Nanobody swaps against an RRM domain-containing protein from Naegleria

The target, an RRM domain-containing protein from Naegleria: MQNNTSMMKQRLNEEKDKDPEFLKRTICVLELPFVVDEQQVGNFFKKCDGGVKRLEIIRSGALVFSAAFVEFNKQKGKKKAIELSEKVGQEYDVIILSSEDFLEDKIPTRKEASKSAGSKNTTGGPCKNQ

The starting nanobody, numbered sequentially along the chain: QVQLVESGGGLVQPGGRLRLSCAASGFTRPVRDTQWYRQSPGTERELVAAILSGWGVIDYGDSVKGRFTISRDNAKTTVYLEMNSLKPEDTATYYCSAIQGGRQYWGRGTQVTVSS

Structure prediction before any mutation:
């Protein structure tokens, strides 16, 4: 995670320099299991409003976890993902935050969810059919 | 107490097969994300197989692809590693690992030895 932070900030700033609206459509996902790939992350968010435009997974060294940024086609998709972030993070063991908050080092602390054990479908994602 | 217990290791001839089991207990939520690792003396621990049910992922290390199968018995909360066509290079201590709440948990390991 620590080495991933520096690499992710560099990548986010590079994309921001190409498109000033990039951050407005983009979230960061932290503490991803290392073996999760772009296809799985894309599927995880595919039902957010307008869908995923693209994403990038940041892997650094021998870290057990990776990180990713996810750019949605619409700001509404990002806003929906952020609105659900506390619930999703508790249910799927990831940290989701805005790219702006990530760049400002405003990373939320993980809070252990009250027990909702085993009630969630394994292939669900943060954005349902809404 | 959170616990992962591996079983099923042993001595087997080349070309043989074994089935490893990983039983989880004491977790506050059902374990959905389980991995198998292995390590030989003097080497780094390497990923063998992963079943990440929350993410819909099943994956294998390149050296075991096509020979090993990871699976899960939801009724018993047990994860299995079916190992076929075993080679001397597969000799290692095999560890079960689970990921929950941003933490990685480990079992104590079970020895697999492939030798004539």
């Amino acid at each position: 995670m620590q080495n991933n932070t520096s690499m992710m900030k560099q990548r986010l700033n590079e994309e921001k320099d190409k498109d000033p609206e990039f951050l407005k459509r983009t979230i960061c996902v932290l503490e991803l299991p290392f073996v999760v790939d772009e296809q799985q992350v894309g599927n995880f968010f595919k039902k957010c409003d307008g869908g995923v435009k693209r994403l990038e997974i940041i892997r650094s060294g021998a870290l057990v976890f990776s990180a990713a940024f996810v750019e949605f086609n619409k700001q509404k998709g990002k806003k929906k993902a952020i609105e659900l972030s506390e619930k999703v993070g508790q249910e799927y063991d990831v940290i989701i935050l805005s790219s702006e908050d990530f760049l400002e080092d405003k990373i939320p602390t993980r809070k252990e969810a009250s027990k909702s054990a085993g009630s969630k479908n394994t292939t669900g994602g943060p954005c349902k059919n809404q | 107490q959170v616990q992962l217990v591996e079983s099923g290791g042993g001595l087997v001839q080349p070309g043989g097969r074994l089935r490893l089991s990983c039983a989880a207990s004491g977790f506050t939520r059902p374990v959905r994300d389980t991995q198998w690792y292995r390590q030989s003396p003097g080497t780094e621990r390497e990923l063998v197989a992963a079943i990440l049910s929350g993410w819909g992922v099943i994956d294998y290390g390149d050296s075991v692809k096509g020979r090993f199968t990871i699976s899960r018995d939801n009724a018993k909360t047990t994860v299995y590693l079916e190992m076929n066509s075993l080679k001397p290079e597969d000799t290692a201590t095999y560890y079960c690992s689970a990921i929950q709440g941003g933490r990685q948990y480990w079992g104590r390991g079970t020895q697999v030895t492939v030798s004539s």

All structures and binding effects here were computed, not measured.

The first mutant was V57T, in the binder's CDR2, where valine rested against target Q40. Predicted binding was reduced, and the complex could not be modelled reliably. Threonine is about the size of valine but trades a methyl for a hydroxyl, so this spot may prefer a nonpolar group.

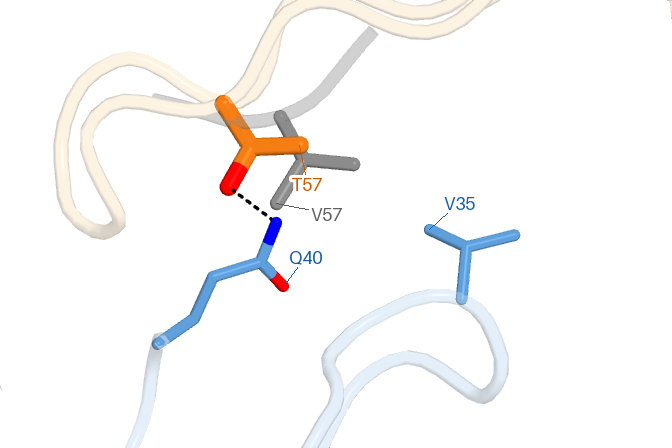
V57T near target V35 and Q40, with the old side chain gray, the new one orange and target residues blue. Only one of the repeated predictions is pictured each time, with dashes for its possible hydrogen bonds; some don't hold up in repeat predictions, and the text doesn't count them.

P30W+Q100H changed a CDR1 proline with no lasting target contact and a CDR3 glutamine that grazed target D93. The mutant underperformed in silico. Its placement was uncertain, leaving no contacts to explain the loss or assign it to either swap.

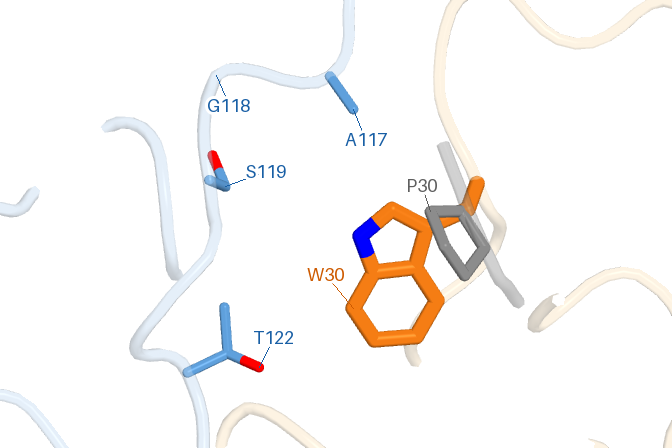
P30W with target A117, G118, S119 and T122.

I99L altered a CDR3 residue that lay against target F65. Computed binding went up, and this became the running best. Leucine kept F65 and also reached target P33, probably because branching farther from the backbone fitted this hydrophobic patch better.

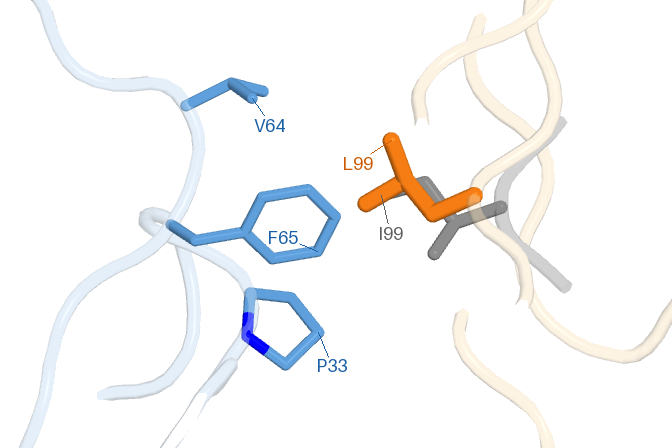
I99L with target P33, V64 and F65.

R32V+L99I replaced a CDR1 arginine hydrogen-bonded to the backbone of target E91, along with the leucine touching target P33 and F65. The calculation strongly disfavored it. V32 made no lasting contact, though binder R29 took up bonding to E91, and I99 lost P33. Undoing the leucine gain likely explained part of the drop.

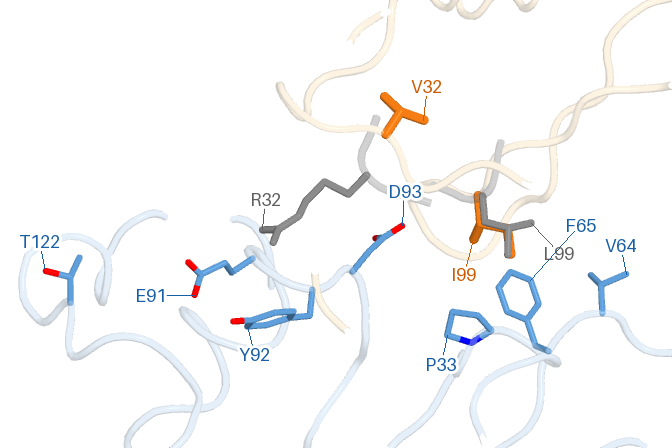
R32V+L99I with target P33, F65, E91 and D93.

D33Y enlarged a CDR1 residue that only brushed target P33. This mutant was expected to be a weaker binder. The tyrosine met target P33 and V35, but binder L52 lost V35 and binder L99 lost P33. The ring seemed to displace leucines that already served this surface well.

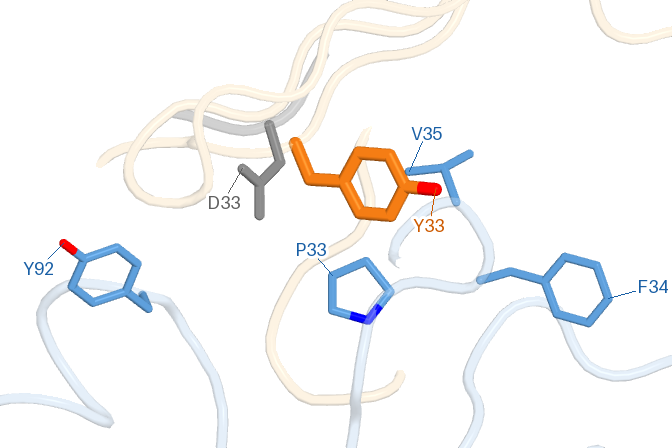
D33Y with target P33, F34, V35 and Y92.

G54Y+G101D replaced a CDR2 glycine just touching target Y92 and a CDR3 glycine whose backbone hydrogen-bonded to target D93. Computed binding went down. Y54 lay along target E91, Y92 and D93 and bonded to the E91 backbone, while binder R32 lost its bond there. D101 kept the backbone bond and formed a salt bridge with target R110, but brought negative charge close to D93. That repulsion or the lost R32 bond may have outweighed the additions.

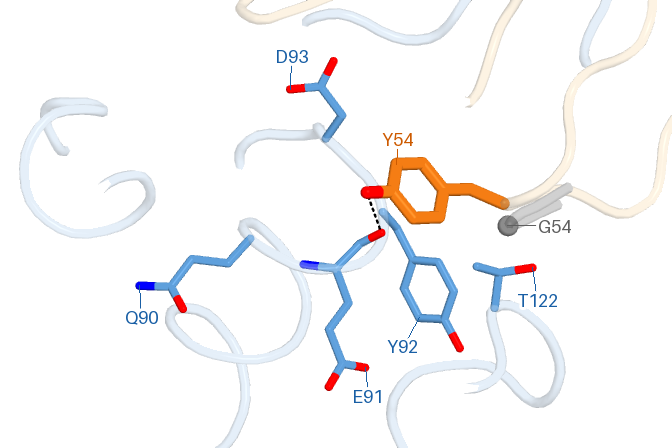
G54Y with target E91, Y92 and D93.

G102Y put a ring on a CDR3 glycine in slight contact with target E31, F65 and R110. Predicted binding fell sharply, and no dependable arrangement emerged. The loop may need glycine's small size or backbone freedom here.

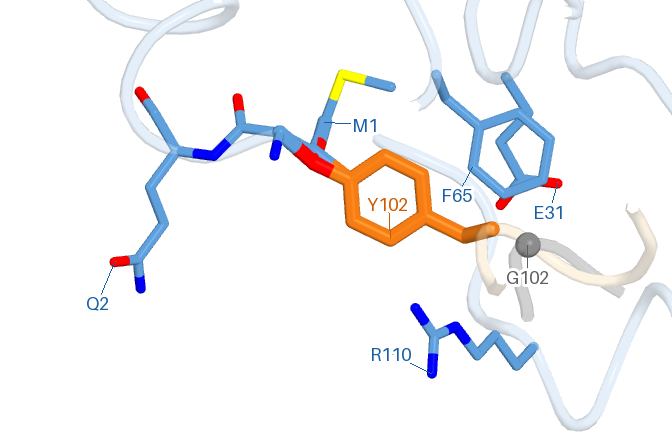
G102Y with target E31, F65 and R110.

In L52P+G101L, the CDR2 leucine had covered target P33 and V35, and the glycine had supplied the backbone bond to target D93. The pair underperformed badly in silico, with no trustworthy binding geometry. Proline could have distorted CDR2 while removing a hydrophobic contact, but the two swaps were not separated.

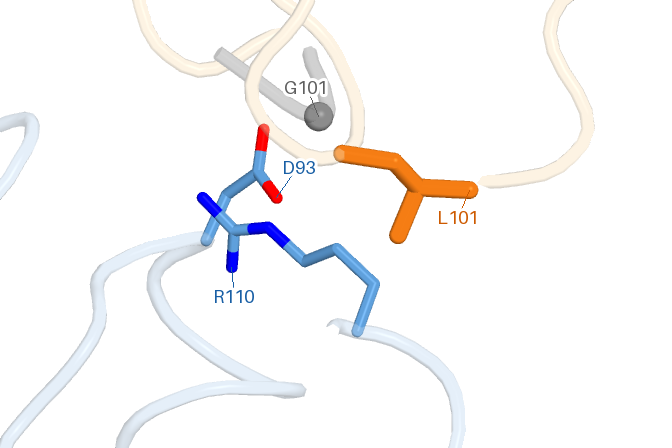
G101L with target D93 and R110.

R32P+G54N removed the arginine bonded to the target E91 backbone and the glycine skimming target Y92. Predicted binding was essentially unchanged, and the running best stayed. P32 had no consistent contact, but N54 touched Y92, and both N54 and binder R29 bonded to the E91 backbone. These gains may have offset the loss of arginine.

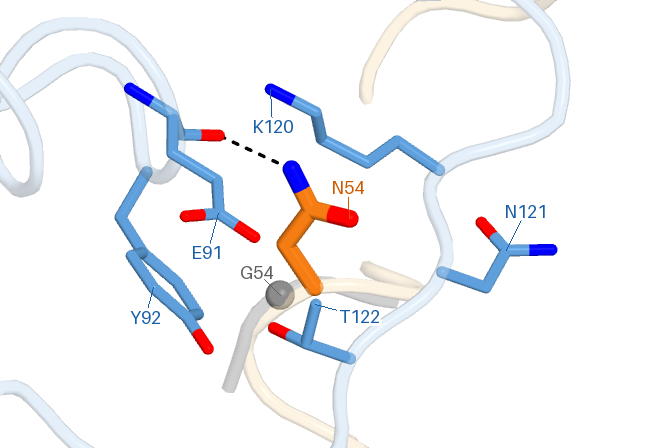
G54N with target E91, Y92 and T122.

S53I+Q104A changed a CDR2 serine with no regular target contact and a CDR3 glutamine resting on target V64. The calculation favored it, and both swaps were carried forward. I53 stayed clear of the target, and A104 only grazed V64 and F65. Elsewhere, binder L47 and A50 gained contact with target V35, the G101 backbone bonded to target R110, and binder R32 lost its E91 bond. The benefit looked indirect and could not be credited to either swap alone.

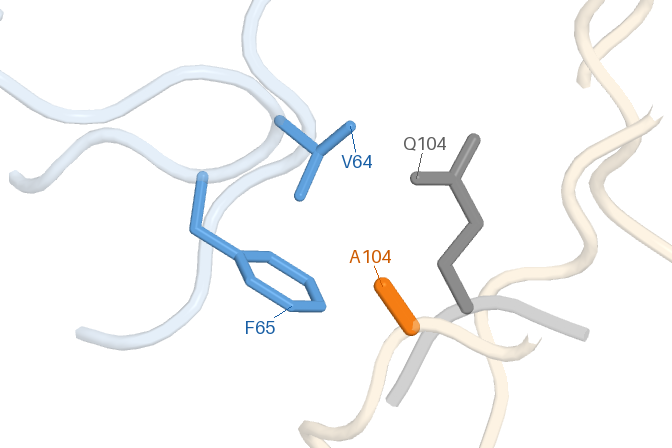
Q104A with target V64 and F65.

G54N was then made alone, at a glycine lightly touching target Y92 and T122. Predicted binding improved, and the swap joined the running best. Asparagine leaned on Y92 and hydrogen-bonded to the target E91 backbone, and binder R32 regained its own E91 bond. A compact amide apparently could share this site with the arginine, which tyrosine had not done in its double mutant.

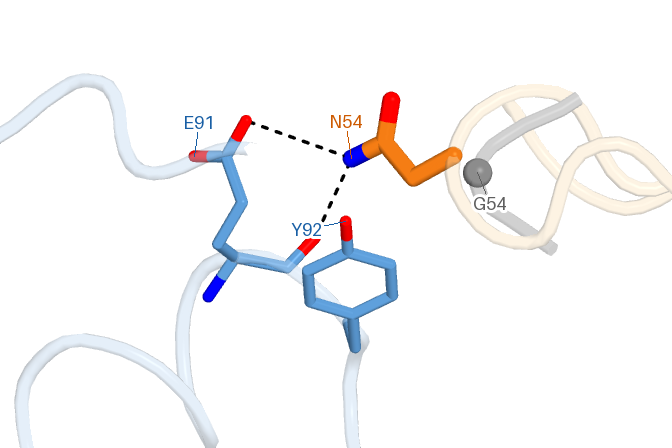
G54N with target E91 and Y92.

V57T was made on this background, where the valine only brushed target V35 and Q40. The mutant underperformed the running best in silico. Threonine contacted Q40 and hydrogen-bonded to it, so the contacts did not explain the loss. The bond may not have repaid the cost of taking a hydroxyl out of water.

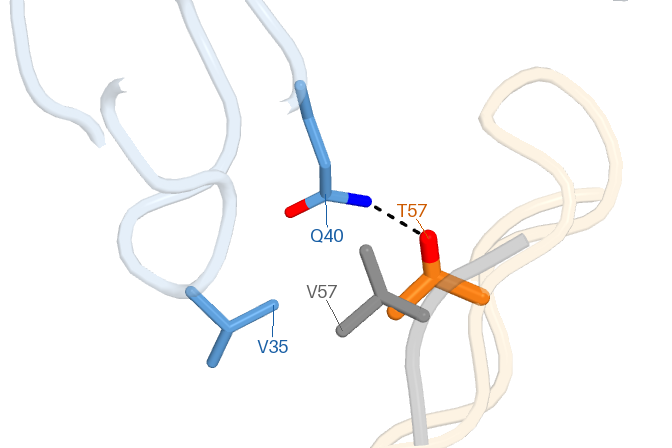
V57T with target V35 and Q40.

W55Y+G101R changed the CDR2 tryptophan nestled among target L32, P33, V36, F44 and Y92, and the glycine whose backbone bonded to target D93 and R110. It was expected to be a stronger binder and became the running best. Y55 gave up L32, kept the others and hydrogen-bonded to the Y92 backbone. R101 retained the backbone bonds, lay against R110 and added a bond to its backbone. Binder N54 settled against target E91, and the G102 backbone bonded to target E31. These gains apparently outweighed binder R29 losing its salt bridge with D93 and binder D33 approaching that like charge.

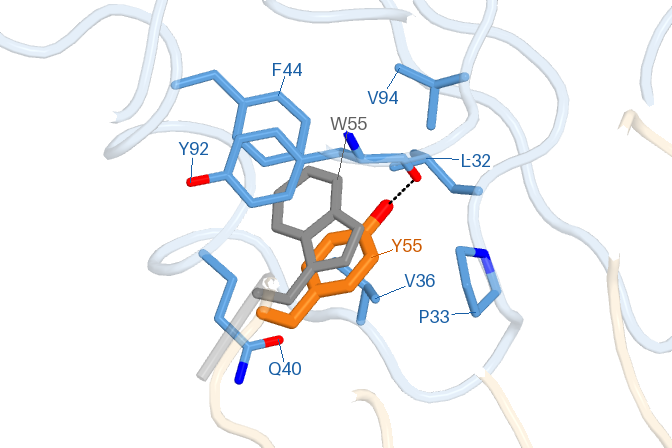
W55Y with target L32, P33, V36, F44 and Y92.

A50I+Y55R enlarged a CDR2 alanine at the edge of target V35 and replaced the tyrosine held among target P33, V36, F44 and Y92. Computed binding went down steeply, and the binder's position became uncertain. A charge in that hydrophobic pocket was a plausible cause, though crowding by isoleucine could not be excluded.

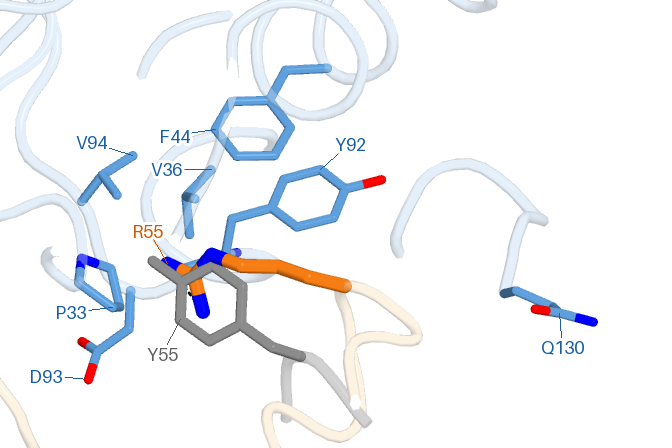
Y55R with target P33, V36, F44 and Y92.

R101Q replaced the arginine that bonded to target D93 and R110 and lay against the latter. The calculation showed no real difference, so arginine stayed. Glutamine kept the backbone bond to D93 and the contact with R110, but lost the hydrogen bonds to R110. Those bonds and the positive charge therefore seemed dispensable.

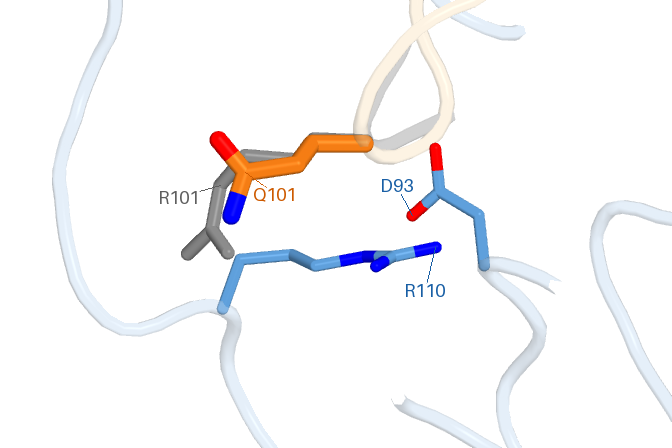
R101Q with target D93 and R110, the old binder laid onto the new pose.

D59N+G102N changed a CDR2 aspartate grazing target V35 and the glycine whose backbone bonded to target E31. The mutant was expected to be a much weaker binder. N59 still grazed V35, while N102 touched E31 without the bond. The binder shifted, restoring its R29 salt bridge with target D93 and taking its D33 away from that charge. Given the G102Y result, losing glycine was the likelier cause, although it was not isolated here.

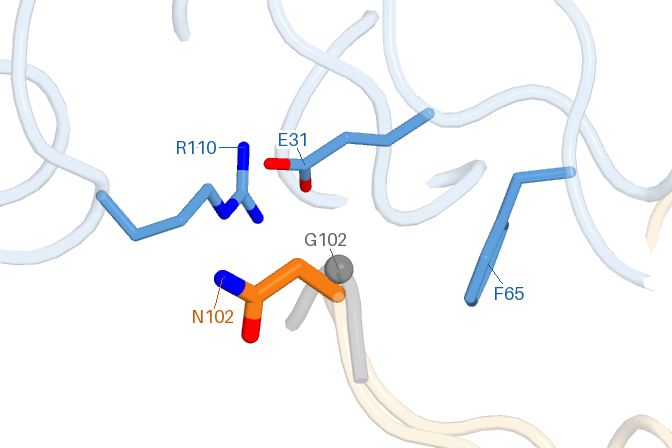
G102N with target E31, F65 and R110.

Y55W exchanged the tyrosine that touched target P33, V36, F44 and Y92 and bonded to the Y92 backbone. Predicted binding was reduced. Tryptophan reached target L32 but lost P33 and the hydrogen bond. Binder R32 also lost a bond to the target Q90 backbone, N54 its close fit against E91, and G102 its bond to E31. Together with R101Q, this pointed to tyrosine as the main gain in W55Y+G101R, probably because its smaller ring and hydroxyl suited the pocket.

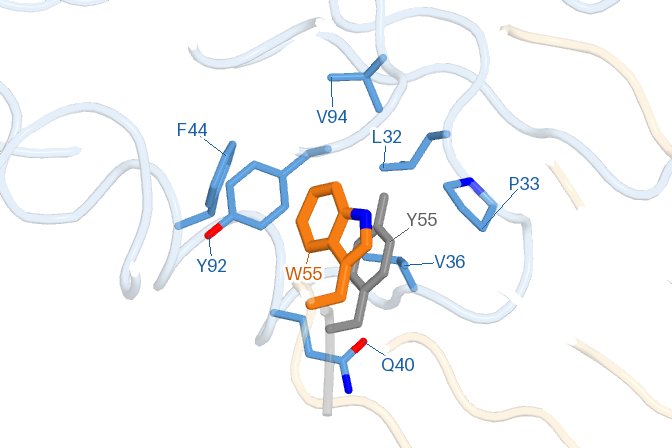
Y55W with target L32, P33, V36, F44 and Y92.

The best design overall carried S53I+G54N+W55Y+I99L+G101R+Q104A. It far outperformed the start in silico, and its interface was modelled with confidence.

The final sequence: QVQLVESGGGLVQPGGRLRLSCAASGFTRPVRDTQWYRQSPGTERELVAAILINYGVIDYGDSVKGRFTISRDNAKTTVYLEMNSLKPEDTATYYCSALQRGRAYWGRGTQVTVSS

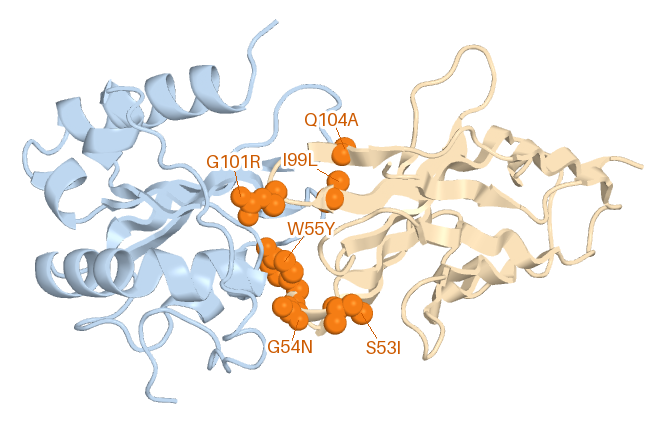
The whole final complex, with the target pale blue, the binder pale orange and side chains that differ from the start as orange spheres.

Against this target, the predictions favor well-fitted hydrophobic contacts edged by hydrogen bonds to the target's backbone. In CDR2, they favor tyrosine at 55, filling the pocket of target P33, V36, F44 and Y92 while bonding to the Y92 backbone, and asparagine at 54 for the E91 backbone. In CDR3, they favor leucine at 99 across target P33, V64 and F65, and glycine at 102 beside E31. Binder position 101 seems to need its backbone bond to target D93 more than a charge, since arginine and glutamine fared alike. The best model also has binder L47 and L52 on target V35, Y37 and W106 on V64, and R29 in a salt bridge with E112.

The calculations argue against threonine for valine at binder position 57, tyrosine at 33 or 102, and tryptophan in place of tyrosine at 55. Proline at 52, arginine at 55 and aspartate at 101 are also suspect, though each was seen only in a double mutant. Added contacts were not enough for a predicted gain, especially when they came at the expense of existing ones.